User: Which surface of the hydrogenase maturation protease from Actinomycetota does this 65-residue minibinder cover?

Target: MNSRQKPKITVLGIGNTLMGDDGVGAAVVRDLSAEIDEPNVTMIVGETAGMGLVKHFRDSDIVIVVDSIATEAEPGTIFRFNPDEAGVLNLRSNNIHGMGVAYLVTNARLTGANPEVIVFGVQVGDVRPRDSELTPPVATAARRVCQLVLDELHSLNV

Starting binder: MREYIRPRVTFLPDGEILVEVEAFDIDTGSYVRLYKFVDPDLIDPEELREAVEALARAARRLVRQ

Co-folded model of the target and the binder:
């Protein structure tokens, strides 16, 4: 990373806001979009992790992903991991959205790109269809993830 | 390099408590950090200790899978 030049950063929120806590990634990035106006930072909401998102991994130096996770952890638990070091967490993130972050990273790398990727996952409580509200523990976690992402952006000289 | 589980408790300026666990398992090569924010008005010190231990167990399980 060039110390005289700011990195290109994408903050990507994944999730379906019509599926309860599954919408947490989208909610976080939507809130961050209202707070951040930096030319080197792009905010993207992807309701699914489709192949159309690969370009953001290809064209950025750093991608910060916010996504829901379904593990046995208490709802609202926040996970921070790099997909290269995350084994089963990549699978757990994928279970809700079909195609996952690890798949997107793999496909971007086939083109020669090698972005740094950081995933913030939020343990879901209730993902029932047609519920647009986050459960209280996940709503609280969403506000905290906004703060954690801002801290990451600050440490990256944004 | 050896595996580790590193819990940390931070008392935040806004009055909440951050419980954080960093975990690495050498055999799987997996690494994760978990965060839990706790309202001290809603739990006592023993419940906080239990929350730290539960988060550490969750982190350990995740990196060993």

Reply: It covers an exposed strand, G76 to F81, and nearby loops and helices. The binder's third strand pairs with it through backbone hydrogen bonds, while binder D14 and E16 form salt bridges with target R144. All structures and outcomes here are predicted, not measured.

User: Can I order S30Q/L34Y without worrying about losing binding?

Reply: No, predicted binding drops sharply. Binder L34 originally packs against target T77 and F79, while S30 only grazes E85 to G87. Tyrosine may be too bulky at 34, but the variant has no reliable pose to check.

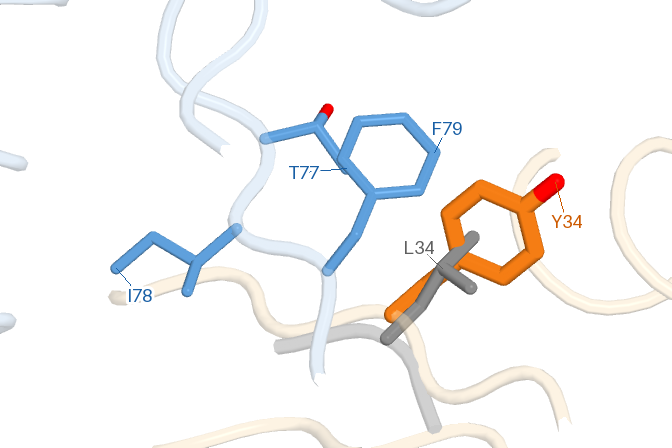
L34Y overlaid on the earlier pose near target T77, I78 and F79, with the old side chain gray, the new orange and the target blue. Throughout, dashed lines are the polar contacts of just the one model drawn; the text counts only contacts that most of the models share.

User: Does L34N/Y35Q favour or disfavour binding?

Reply: It strongly disfavours binding in the prediction, and no convincing complex emerges. Binder Y35 normally lies against target I78, R80 and L148. Two polar amides probably cannot replace the nonpolar surface that it and L34 supply.

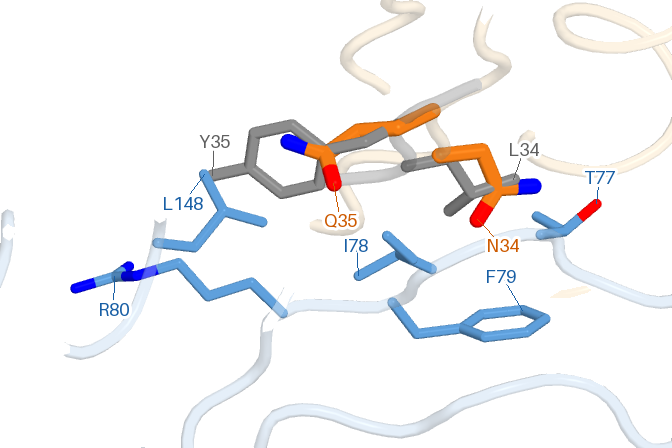
L34N/Y35Q overlaid on the earlier pose, beside target T77 to R80 and L148.

User: Characterise the binding outcome of L34P.

Reply: Severely impaired predicted binding, with no dependable pose. Proline lacks a backbone NH and fits strands poorly, so it probably distorts the pairing strand as well as giving up leucine's packing.

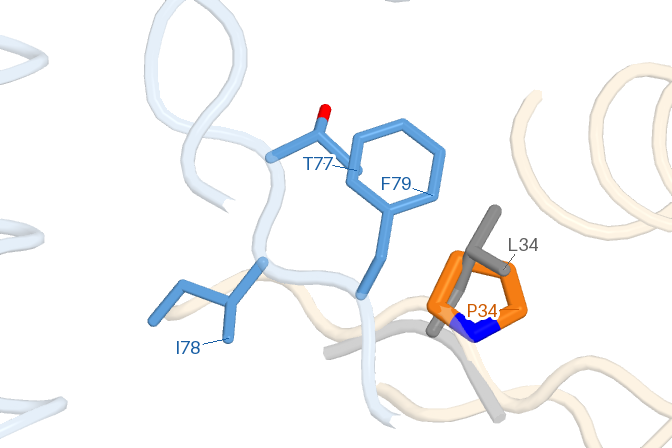
L34P overlaid on the earlier pose, near target T77, I78 and F79.

User: Is L34Y/F37M likely to make the binder stickier?

Reply: No, likely much less sticky. Binder F37 ordinarily rests against target I78 and R144, and flexible methionine lacks its flat ring. The placement is uncertain, and with L34Y present, methionine's own effect is unknown.

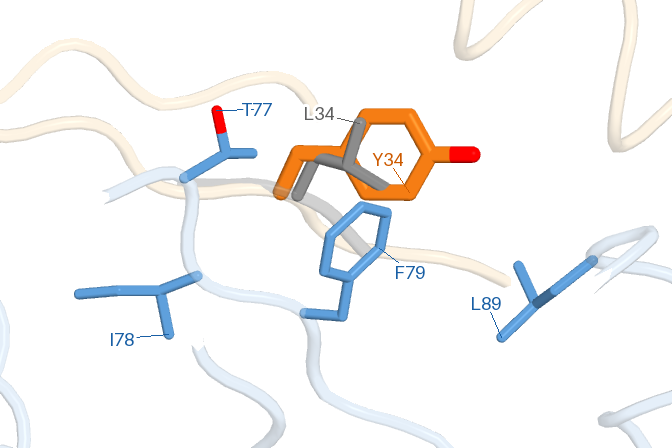
L34Y with target T77, I78, F79 and L89.

User: Up, down or flat for Y31L/Y35R?

Reply: Far down, as modelled, without a trustworthy pose. In the baseline, binder Y31 packs against target E85 and bonds to its backbone. Both rings go, and arginine at 35 might repel target R80, though either mutation could be responsible.

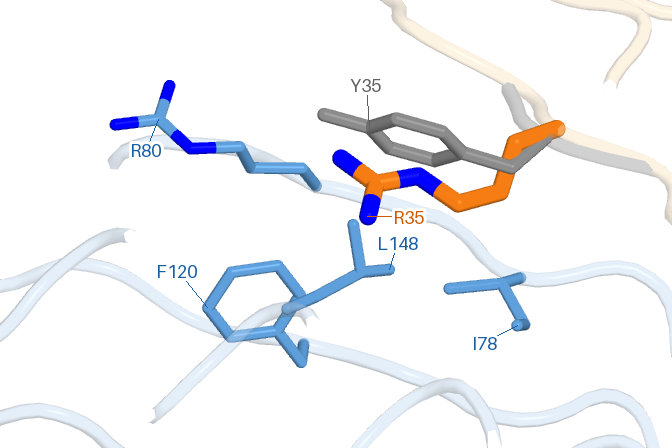
Y35R overlaid on the earlier pose, among target I78, R80, F120 and L148.

User: Does S30E/L62F hurt binding?

Reply: No, it is predicted to help greatly and becomes the baseline. On the binder's helix, L62 touches target F79 and L89, whereas F62 reaches F79, F81, A86 and N90, plausibly filling an aromatic patch better. Binder E30 packs against target E85 and A86, and binder K36 gains a hydrogen bond to target P75's backbone. This variant alone cannot divide the credit.

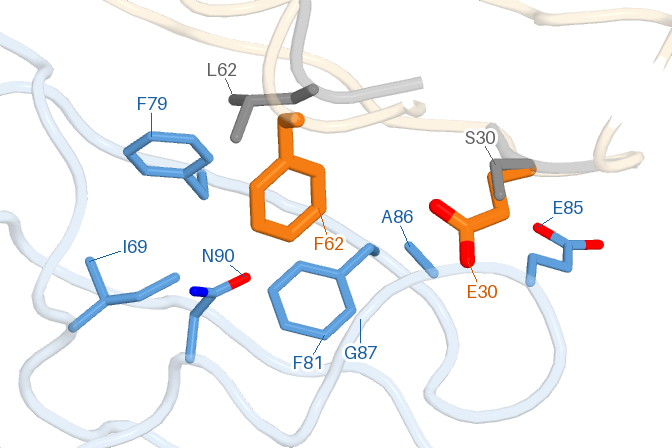
S30E/L62F with surrounding target residues, including F79, F81, E85 and A86.

User: Can I order D14N without losing binding?

Reply: No, binding is expected to drop. This binder loop position loses its salt bridge to target R144, and the K36 bond to target P75 also disappears. Asparagine is similar in size but neutral, which suggests the charge matters.

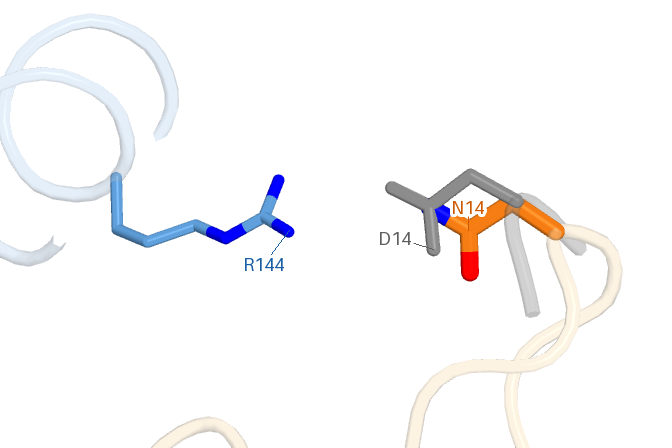
D14N and target R144.

User: Does E16A/K36R favour or disfavour binding?

Reply: It favours predicted binding, and both mutations join the baseline. The contacts don't explain why. On the binder's second strand, A16 gives up glutamate's salt bridge and packing with target R144. Binder R36 only brushes target E74, losing lysine's salt bridge there and its bond to P75.

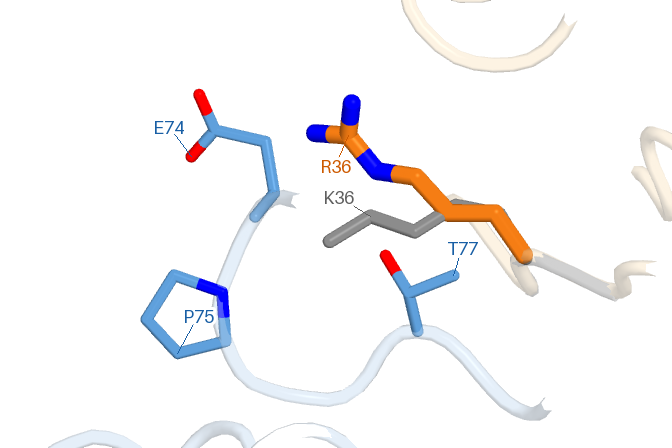
K36R beside target E74, P75 and T77.

User: How would you characterise F37L/L55N?

Reply: Greatly impaired binding in the model, with a different pose. Binder position 37 leaves target I78 and R144, and helix position 55 loses its faint touch on T77. Shrinking one hydrophobic side chain and making another polar may unseat the binder.

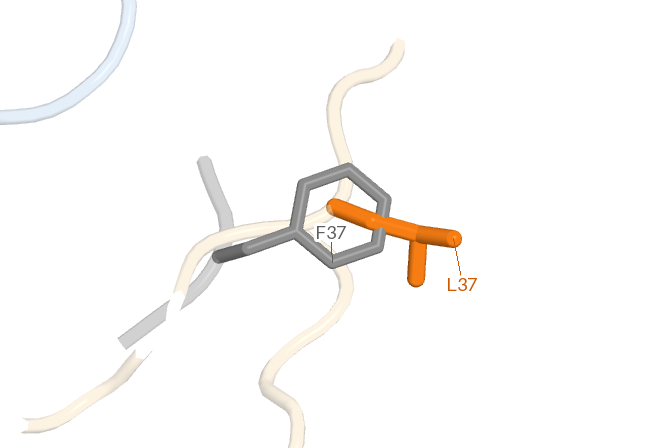
F37L, with the old binder overlaid on the new pose and no target residue near enough to draw.

User: Is R33I/Y35T likely to make it stickier?

Reply: No, likely far less sticky. Both binder positions keep their backbone bonds, and I33 adds packing against target R80, but little T35 loses tyrosine's packing with I78, R80 and L148. The D14 salt bridge goes too. Strand pairing alone seems insufficient.

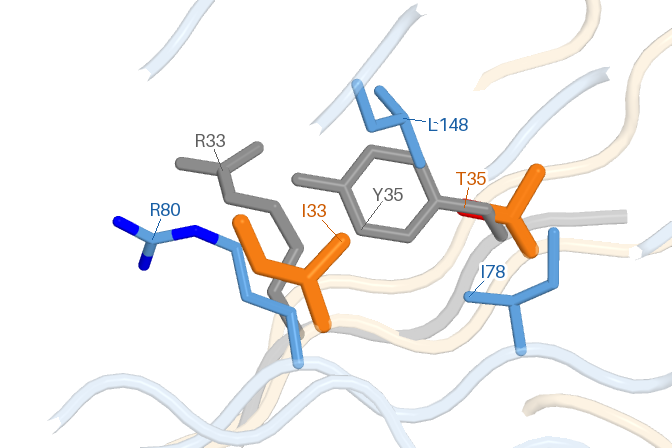
R33I/Y35T facing target I78, R80 and L148.

User: Up, down or flat for E30Q/L34F?

Reply: Steeply down, by prediction. Binder Q30 loses the hydrogen bond to target G87's backbone that E30 makes in this baseline. F34 still touches target T77 and F79, but binder Y31, V32 and Y35 each lose some packing, so the larger ring may be nudging the strand out of place.

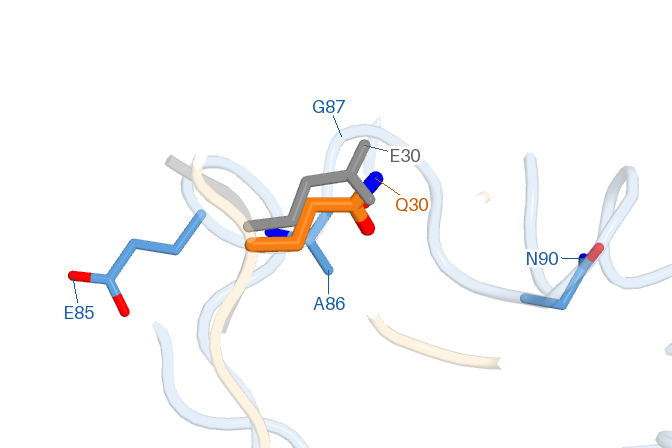
E30Q near target E85, A86, G87 and N90.

User: Does R33K hurt binding?

Reply: No, predicted binding is essentially unchanged, and the baseline keeps arginine. Lysine preserves the positive charge and the backbone bond to target R80. Binder Y31 loses its contacts with target E85, apparently at little cost.

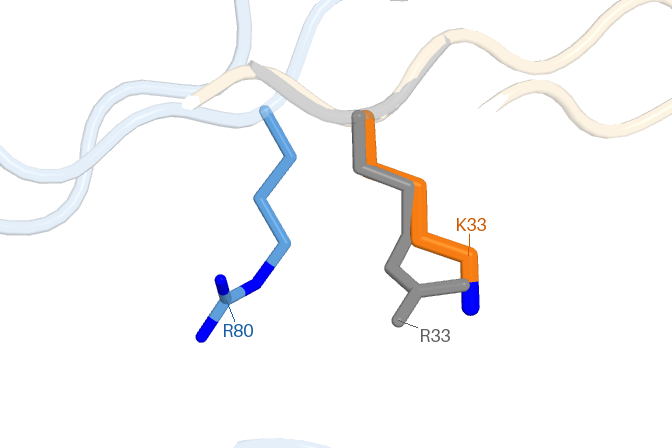
R33K opposite target R80.

User: Can I order L34I/F37W without risking binding?

Reply: No, computed binding falls a long way. Binder W37 adds target L148 to its contacts, but I34 keeps only F79 and loses T77. Binder E30 and Y31 also lose hydrogen bonds. Isoleucine's branching or tryptophan's bulk could be the cause.

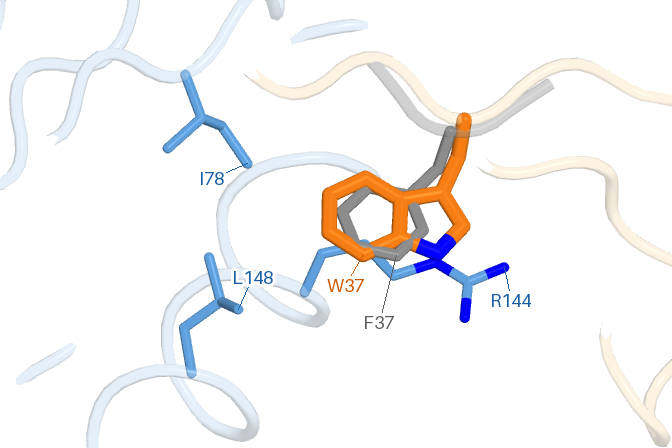
F37W against target I78, R144 and L148.

User: Does L34I/F62N favour or disfavour binding?

Reply: It heavily disfavours modelled binding, leaving no credible pose. Binder L34 and F62 both pack against target F79 in the baseline. Small, polar asparagine probably covers that aromatic patch poorly, though isoleucine may contribute to the loss.

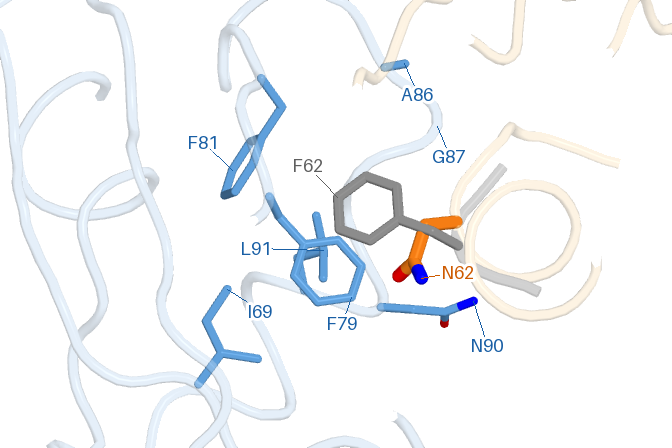
F62N amid target residues including F79, F81, A86 and N90.

User: Characterise the outcome of R33W.

Reply: Badly impaired predicted binding. The backbone bond to target R80 survives, while binder E30 loses its bond to target G87 and Y31 separates from E85. R33K tolerates that separation, so the contacts explain little. Tryptophan's bulk or lack of charge may matter.

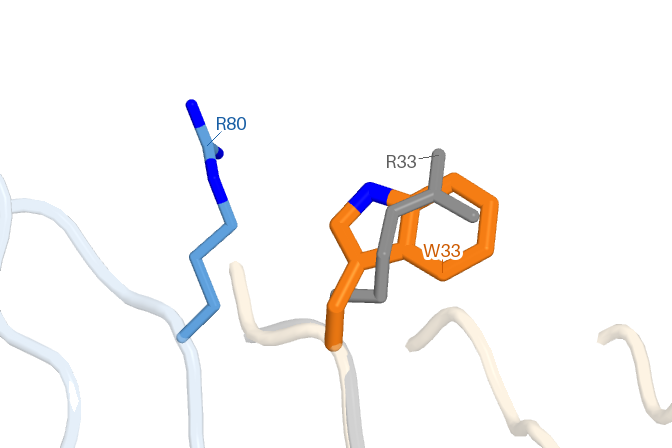
R33W next to target R80.

User: Is E30S likely to make it stickier?

Reply: Yes, likely stickier, and it becomes the baseline. The restored serine keeps the hydrogen bond to target G87 but no longer packs against E85, perhaps relieving repulsion between two glutamates. This also points to L62F as the source of the earlier paired gain.

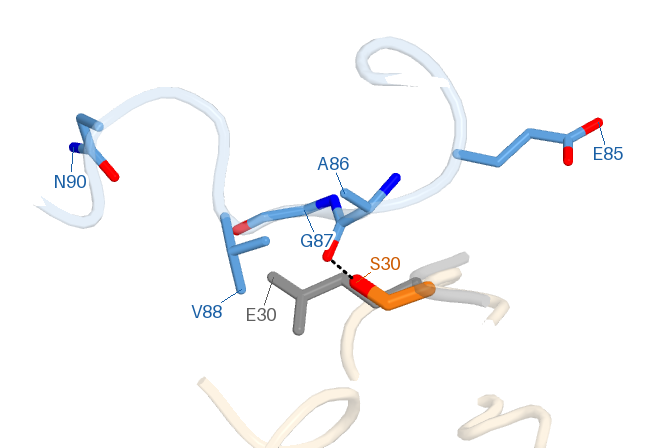
E30S beside target E85 to V88 and N90.

User: Up, down or flat for F37L alone?

Reply: Down, in the prediction. Leucine still touches target R144 but trades I78 for T140. The binder also loses the D14 salt bridge, the S30 hydrogen bond and Y35's packing on target R80. Phenylalanine's ring seems to help seat the whole strand.

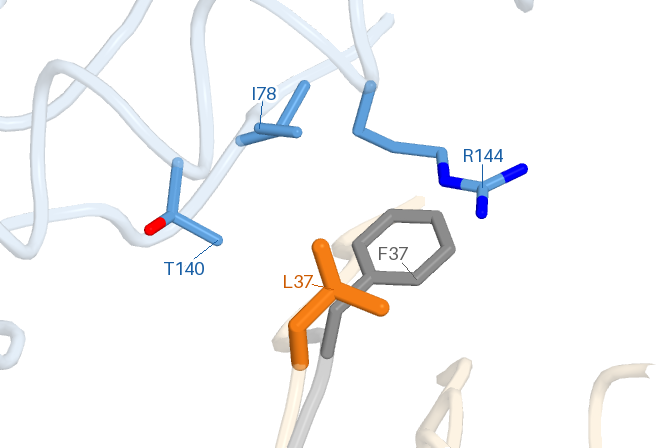
F37L with target I78, T140 and R144.

User: Which design is best overall?

Reply: The one carrying E16A, K36R and L62F. It has a confidently modelled interface and far better predicted binding than the start.

Final binder: MREYIRPRVTFLPDGAILVEVEAFDIDTGSYVRLYRFVDPDLIDPEELREAVEALARAARRFVRQ

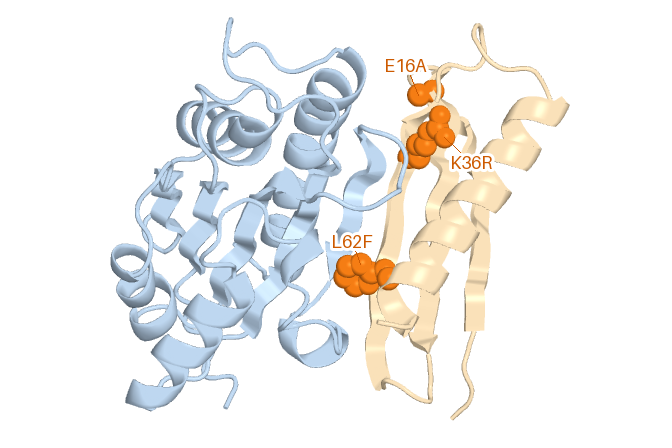
The final complex, with the target pale blue, the binder pale orange and side chains that differ from the start as orange spheres.

User: What does this target want from a binder?

Reply: The predictions favour a strand whose positions 33 and 35 pair with target R80 and I78, with hydrophobic side chains on both faces. On one, binder L34 covers target T77 and F79, while V32 and the helix's F62 meet F79 and F81. On the other, binder Y35 and F37 cover target I78, L148 and R144.

At the edges, they favour an aspartate at binder 14 for target R144, serine over glutamate at 30 near target E85, arginine or lysine at 33, and A16 together with R36.

They argue against proline at 34, tryptophan at 33 and leucine at 37. Every variant replacing L34 or Y35 has much weaker predicted binding, so both are best kept, although all but L34P carry a second mutation.